Nanobody design against a DUF1194 domain-containing protein

The target was a DUF1194 domain-containing protein from Alphaproteobacteria.

Target sequence: MRTKGIGVWVAALAIGALPAGAETRVDLELVLAIDASASVDPNEFALQVGGIASAVRDPEVQSAIAAGPVGRIAVAAIVWADATLRKQPGPWFVVDDAASAEAFAVHIESFYRRISGGTGLGSGIAEAIRLMERNGIDGIRRVVDVSGDGIETPPRENVLTLPDARGMAIGRGITVNGLAILNDVPDLDDYYRREVLVGQGAFVMAASDYDDFADAFRRKLLREIEDRPPVSRRPGAGRVDTALADPPCGSC

Starting nanobody, numbered sequentially along the chain: QVQLQESGGGLVQAGGSLRLSCAGSGRTSSIILVAWFRQAPGKEREFVSSIDFIDGITVYRDSVKGRFTIARDNAANAVYLQMNSLKPEDTAVYYCAAVTQDPPKSYWGQGTQVTVSS

Structure prediction before any mutation:
């Protein structure tokens, strides 16, 4: 990917304005990609947003964040749906205590959906990756956490697909984890393992339905924060050859 | 740091109106969102409405949509919640919260009581 095509001209002017200590160091940069496709009704969208807010307010989650080597994470959310529609990104939050966790929780509770349509998994993940490219944050691990209840809608013209998004993640050493909500597609977690997951130690967590979302998301978030490989579990079939892209211990 | 002061609460008949104010002081230029929450006795705090300071988008809890209006007054450094057609179930302590991104903090007012009599 050539993200800095004419970077010499732009970099020369920008470098003079950016001090070396401008970036915020964190244990984890995490983008939460929230499904708003047509299969997700208004109550189900509210359960996703509410479950995320509840998880970051949870004392166990906050303790896990504080226990990291740096002791903070950076989190942003993005709403996605049809591959042809503009995604709805939110701002980045650096979370290191109850007050900053509450700031993110208050913000996520105000999320709304303006988009619907097909299940544009690839385009949603691609936009989540782009959020990490412009955020002023230096995270040792970078993770996209995608939640959804459907398989990718067959792409039409000029949209980023799941293979495109996976290629972007691989090339940048970004991990993609999934939360598969099984209410409409019973084997969606198998699909996520094959088609969605990226990175060494990537995993999918299943929620039986949207009523199970909050608990599944909390457990998923704890695992992502604690940076534990799933060595006591069989890794998903979606393992890719990205194990050497990023060293697992950047905070050492 | 940001300080928030709520005002405008009180006792009102059902069907009446109140306007709550959330006045900010301190480093308010860093605020990206202001939200109103409410908490009735014995109940969990719940979201009521918000206004995003970056794009101006307003959000409302379904039960207040069409009755409540949130608005920002940049010159007064305040956010207002106009509450019309009040119902007894709107009785609660109302809190405003401001969210900053850099640093990421939430700031809360002390709350203002709204009581709607039958």
């Amino acid at each position: 990917m050539r993200t800095k095509g004419i970077g010499v001209w732009v970099a020369a002017l920008a470098i003079g304005a950016l001090p070396a200590g401008a970036e915020t160091r964190v244990d984890l940069e995490l983008v939460l990609a929230i499904d708003a496709s047509a299969s997700v009704d208004p109550n189900e969208f509210a359960l996703q947003v509410g479950g995320i807010a509840s998880a970051v307010r949870d004392p166990e989650v906050q303790s896990a964040i504080a226990a990291g080597p740096v002791g903070r994470i950076a989190v942003a959310a993005i709403v996605w749906a049809d591959a042809t529609l503009r995604k709805q990104p939110g701002p980045w939050f650096v979370v290191d205590d109850a007050a900053s966790a509450e700031a993110f929780a208050v913000h996520i509770e105000s999320f709304y959906r303006r988009i619907s349509g097909g299940t544009g998994l690839g385009s949603g993940i691609a936009e989540a990756i782009r959020l990490m490219e412009r955020n002023g944050i230096d995270g040792i691990r970078r993770v996209v956490d995608v939640s959804g209840d459907g398989i990718e809608t067959p792409p039409r013209e000029n949209v980023l697909t799941l293979p495109d998004a996976r290629g972007m993640a691989i090339g940048r050493g970004i991990t993609v984890n999934g939360l598969a909500i099984l209410n409409d597609v019973p084997d969606l977690d198998d699909y996520y393992r094959r088609e969605v997951l990226v990175g060494q130690g990537a995993f999918v967590m299943a929620a039986s339905d949207y009523d199970d979302f909050a608990d599944a998301f909390r457990r998923k978030l704890l695992r992502e924060i604690e940076d534990r490989p799933p060595v006591s579990r069989r890794p998903g079939a979606g393992r890719v050859d990205t194990a050497l892209a990023d060293p697992p211990c950047g905070s050492c | 740091q940001v300080q928030l002061q709520e005002s405008g609460g009180g006792l009102v008949q059902a069907g009446g109106s109140l306007r709550l104010s959330c006045a900010g002081s301190g480093r308010t230029s860093s605020i990206i969102l202001v939200a109103w929450f409410r908490q009735a006795p014995g109940k969990e705090r719940e979201f009521v409405s918000s206004i995003d300071f970056i794009d101006g988008i307003t959000v409302y809890r379904d039960s207040v949509k069409g009755r409540f209006t949130i608005a920002r007054d940049n010159a007064a450094n305040a956010v207002y919640l106009q509450m019309n057609s009040l119902k007894p179930e709107d009785t609660a302590v109302y809190y405003c919260a401001a969210v900053t991104q850099d640093p990421p903090k939430s700031y809360w007012g002390q709350g203002t009581q709204v009581t709607v009599s039958s």

All structures and binding outcomes here were computed, not measured.

In round 1, Leu33→Tyr gave a far poorer predicted binder than the starting design, which remained the baseline. Leu33, in CDR1, had rested against Ser110 on a target helix, and the variant could not be placed reliably on the target. The larger, stiffer aromatic side chain may not have fitted there.

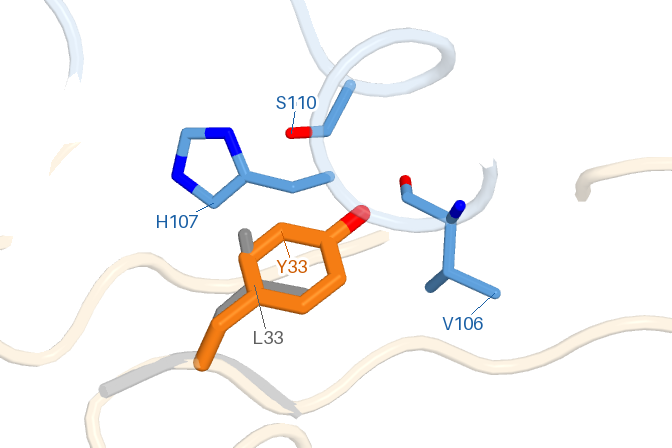
Leu33→Tyr near target Val106, His107 and Ser110, with the old side chain gray, the new one orange and target residues blue. Each close-up shows one of several predicted models, with close polar atoms joined by dashes; the text counts only contacts that most of the models share.

Round 2 tried Leu33→Asn + Ser106→His, and the result was a much poorer predicted binder. Leu33 had met target Ser110, while Ser106 in CDR3 had grazed target Glu102 and Ala103. No dependable complex emerged, so either lost hydrophobic surface at 33 or added bulk at 106 could have been responsible.

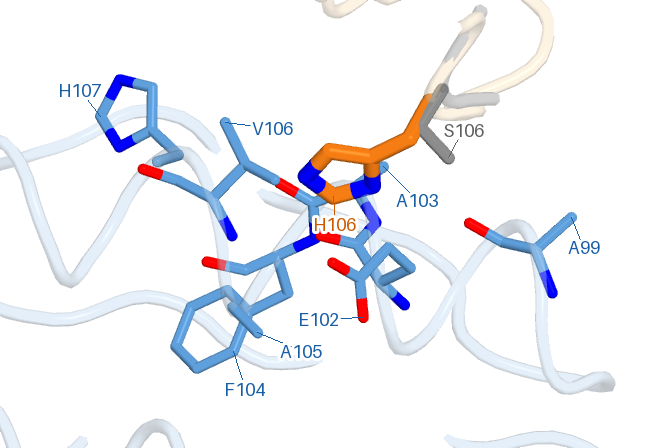
Ser106→His beside target Glu102, Ala103 and Val106.

Pro104→Val + Ser106→Thr, in round 3, made the nanobody a far poorer predicted binder. Pro104 in CDR3 had lain against target Phe93 and Ser100. Two new beta-branched side chains may have reshaped the loop, but the variant's position was too uncertain to tell.

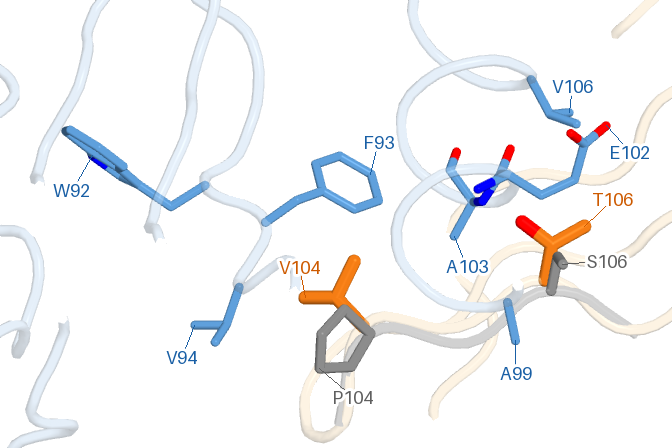
Pro104→Val + Ser106→Thr with target Phe93, Val94, Glu102 and Ala103.

Round 4 made the single swap Val99→Ser and produced a much poorer predicted binder. Val99 in CDR3 had sat on a hydrophobic patch formed by target Phe93, on a strand, and Ala103 and Val106, on the helix. With serine, the model found no convincing binding mode. A small polar side chain probably could not cover that patch.

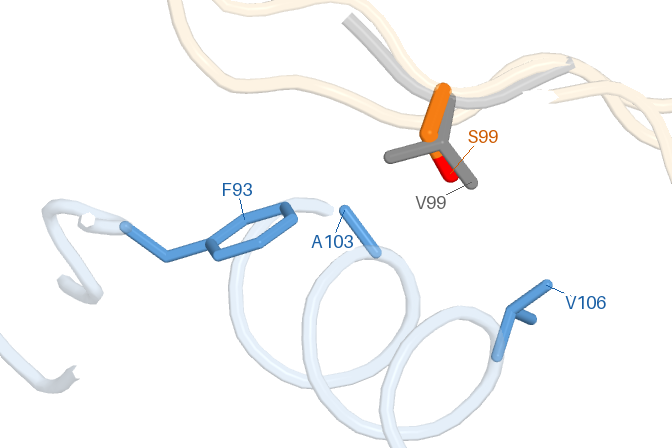
Val99→Ser facing target Phe93, Ala103 and Val106.

With Ile57→Val + Pro104→Val, the round 5 design was a far poorer predicted binder. Ile57 in CDR2 had leaned on target Tyr112, and Pro104 on target Phe93 and Ser100. The swaps shortened one side chain and removed the other's ring, but without a trustworthy complex their effects could not be separated.

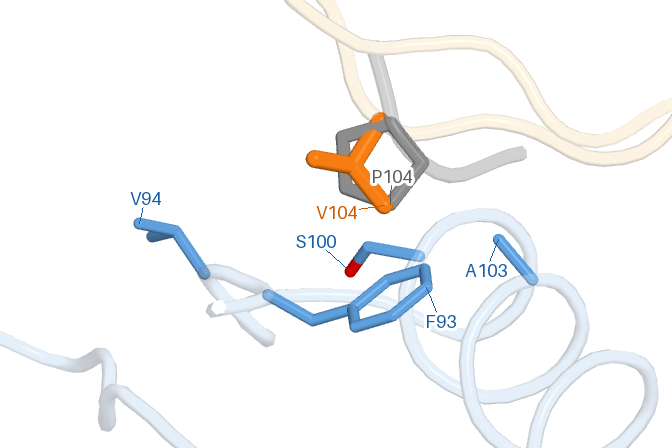
Pro104→Val near target Phe93, Val94 and Ser100.

In round 6, Lys105→Arg gave a far better predicted binder and became the baseline. The CDR3 lysine had only brushed target Ala103, whereas arginine settled against target Ala99. Its broad, flat guanidinium group may have offered more surface to that end of the helix while keeping the positive charge.

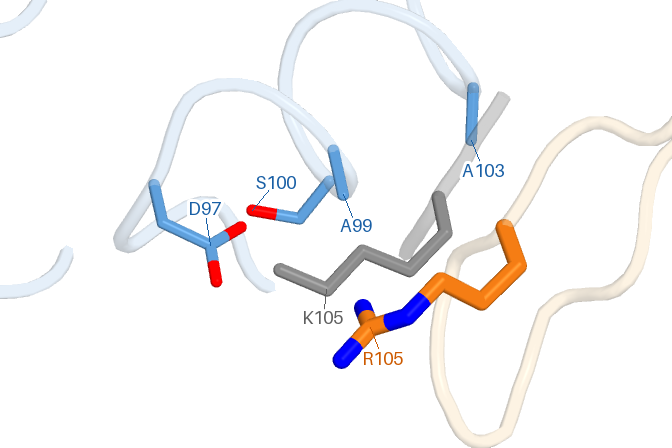
Lys105→Arg with target Asp97, Ala99, Ser100 and Ala103.

Round 7 added Val99→Ile + Gln101→Glu to this baseline and yielded a much poorer predicted binder. Val99 had covered the target's hydrophobic patch, and Gln101 in CDR3 had hydrogen-bonded to the backbone of target Trp92. The variant had no reliable placement. Isoleucine added bulk, while glutamate replaced a hydrogen-bond donor with a negative charge, and either could have hurt.

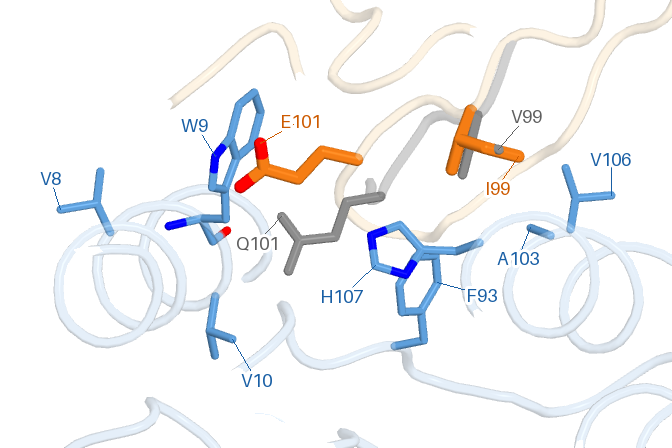
Val99→Ile + Gln101→Glu with target Phe93, Ala103, Val106 and His107.

The round 8 swap, Ser50→Asp, resulted in a far poorer predicted binder. Ser50 in CDR2 had made only glancing contact with target Ser110, yet the variant lacked a well-defined bound position. One plausible reason was the cost of burying a carboxylate with no positive partner.

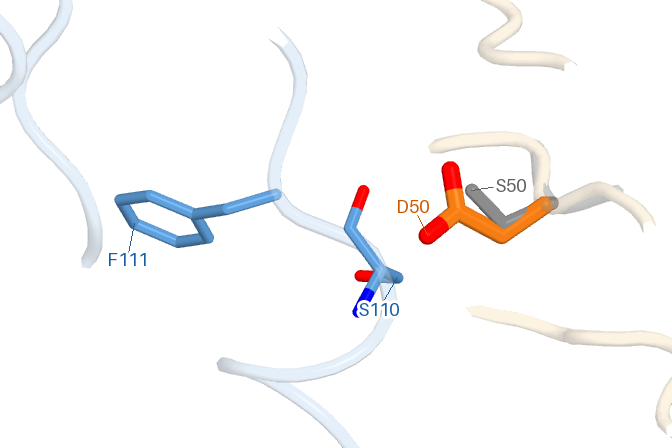
Ser50→Asp beside target Ser110 and Phe111.

After Ile31→Leu + Thr100→Arg in round 9, the design was neither a better nor a poorer predicted binder, and the baseline stood. Position 31 in CDR1 had no lasting target contact with either side chain, and Arg100 in CDR3 skimmed target Phe93 and Ala103 as threonine had. Elsewhere, binder Ser106 gained contact with target Ala103 and binder Leu33 lost contact with target His107, changes that may have offset each other.

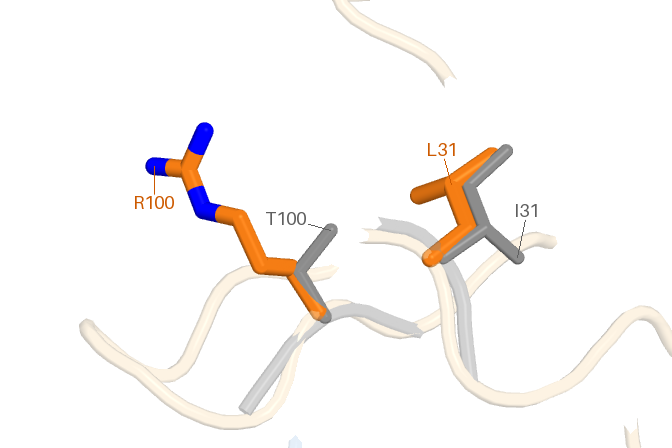
Ile31→Leu + Thr100→Arg, with no target residue near enough to be drawn.

Round 10 combined Ile31→Leu + Ser106→Ala, giving a better predicted binder, and both swaps were carried forward. Leu31 still made no consistent contact. Ala106 fitted against target Glu102 and Val106, which serine had only grazed. A small nonpolar side chain probably suited this close approach to the helix, although the alanine swap was never tested alone.

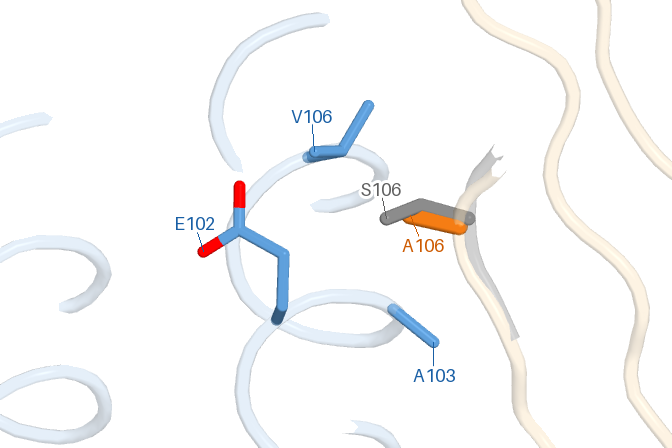
Ser106→Ala facing target Glu102, Ala103 and Val106.

Pro104→Asp, in round 11, left the design about as good a predicted binder as the baseline and was not kept. Proline had by then been resting on target Val94 and Ser100. Aspartate instead lay against target Phe93 and hydrogen-bonded to the backbone of target Val94, while binder Asp62 gained contact with target Pro42. The new bond to the strand may have made up for the lost proline contacts.

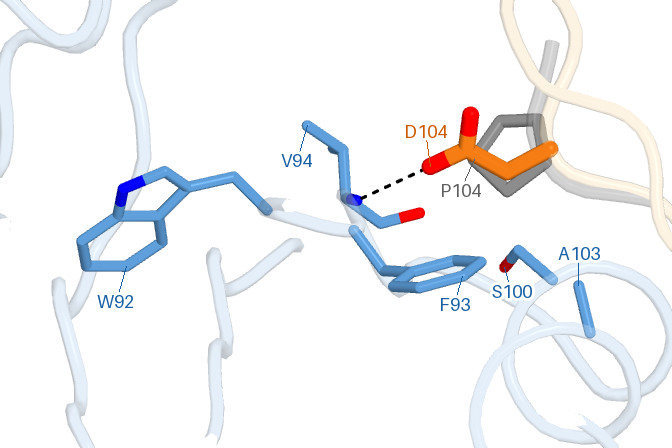
Pro104→Asp with target Phe93, Val94 and Ser100.

In round 12, Val99→Leu made a poorer predicted binder. Leucine kept contact with target Ala103 and reached His107, but gave up target Phe93 and Val106. The longer side chain seemed to match the patch less well than compact valine, and an added contact between binder Asp62 and target Pro42 did not make up the difference.

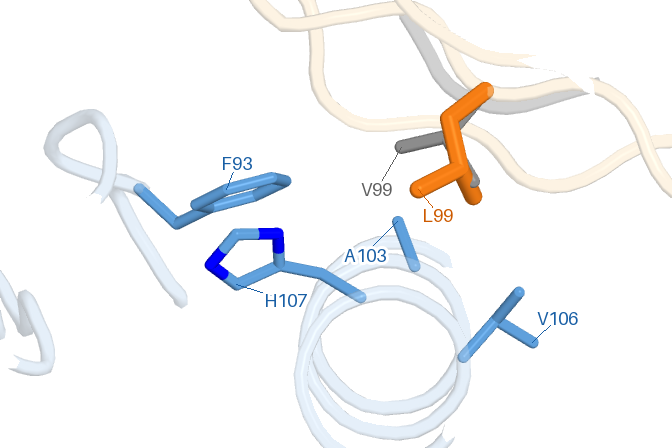
Val99→Leu among target Phe93, Ala103, Val106 and His107.

Round 13 introduced Phe53→Leu + Asp102→Ile, and this better predicted binder became the baseline. Neither position 53 in CDR2 nor position 102 in CDR3 touched the target consistently, before or after. The contacts therefore did not explain the gain, and neither swap could be credited alone.

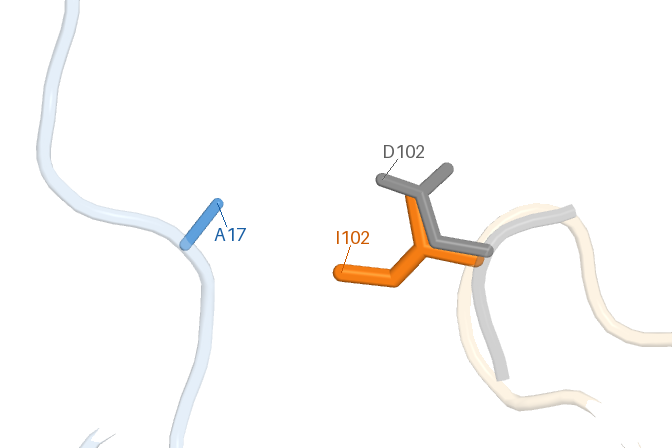
Asp102→Ile with target Ala17.

The round 14 pair, Ile57→Pro + Pro104→Met, produced a far poorer predicted binder. The nanobody shifted on the target: residue 57 moved from target Tyr112 to Arg114, residue 104 traded target Val94 and Ser100 for Phe93, and binder Leu33 lost target His107. Adding a proline to one loop and removing one from another may have altered both backbones.

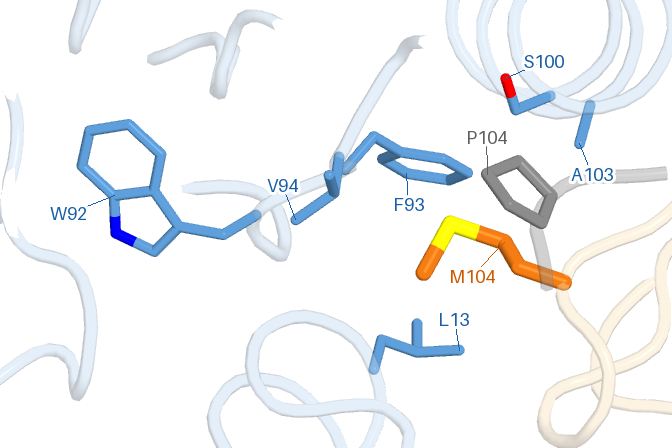
Pro104→Met near target Trp92, Phe93, Val94 and Ser100.

In round 15, Thr100→Ser + Pro104→Val gave a poorer predicted binder and was dropped. Ser100 kept a light touch on target Phe93 but no longer reached Ala103. Val104 held target Ser100 but exchanged Val94 for Phe93. The nanobody again moved, and its Ala106 came against target Ala103. Losing the Val94 contact may have mattered, though the two swaps were not separated.

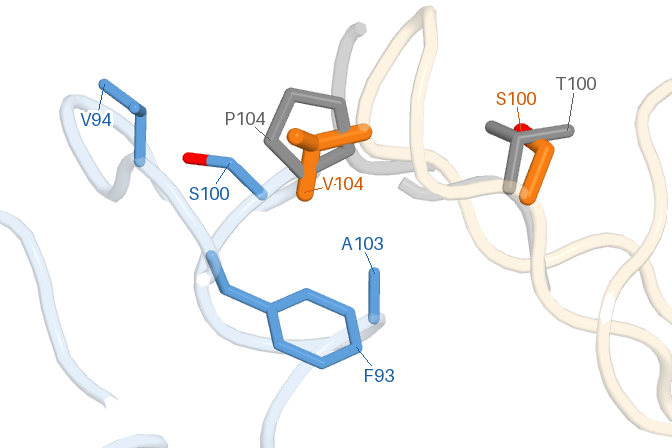
Thr100→Ser + Pro104→Val with target Phe93, Val94, Ser100 and Ala103.

The best design overall came from round 13 and carried Ile31→Leu + Phe53→Leu + Asp102→Ile + Lys105→Arg + Ser106→Ala. It was a far better predicted binder than the start, and its interface was modelled with confidence.

Final sequence: QVQLQESGGGLVQAGGSLRLSCAGSGRTSSLILVAWFRQAPGKEREFVSSIDLIDGITVYRDSVKGRFTIARDNAANAVYLQMNSLKPEDTAVYYCAAVTQIPPRAYWGQGTQVTVSS

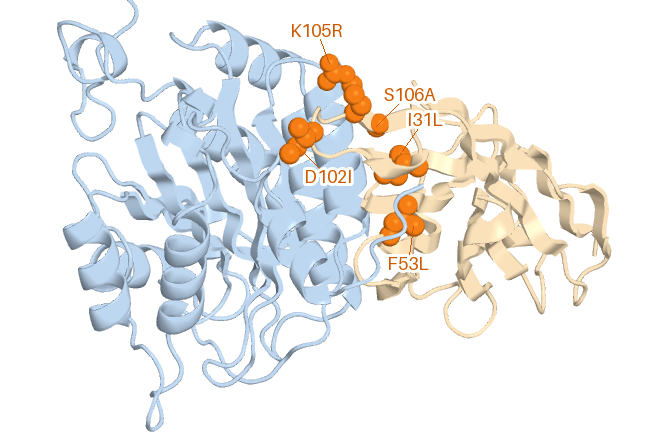
The whole final complex, with the target pale blue, the binder pale orange and side chains that differ from the start as orange spheres.

The predictions favored a binder that covered the target's helical face from Ala99 to Ser110 and the neighboring strand. In CDR3, that meant compact, hydrophobic valine at 99 on target Phe93, Ala103 and Val106, arginine at 105 against target Ala99, and probably a small alanine at 106 against target Glu102. Binder Gln101 supplied a hydrogen bond to the target's Trp92 backbone. Position 104 accepted proline or aspartate, both of which reached target Val94.

Around this core, the favored design placed nonpolar side chains along the target: binder Ile32 and Leu33 on His107, framework Phe37, Phe47 and Trp108 across Val106, Glu109 and Ser110, and binder Ile57 and Val59 on Tyr112. Binder Arg45 formed a salt bridge with target Glu102, despite lying near target Arg57. These framework positions went untested.

The predictions disfavored serine or leucine at binder position 99, tyrosine at 33 and aspartate at 50. Designs with valine or methionine at 104, or with replacements for Ile57 or Gln101, were also poorer predicted binders, although those swaps were only tried alongside others.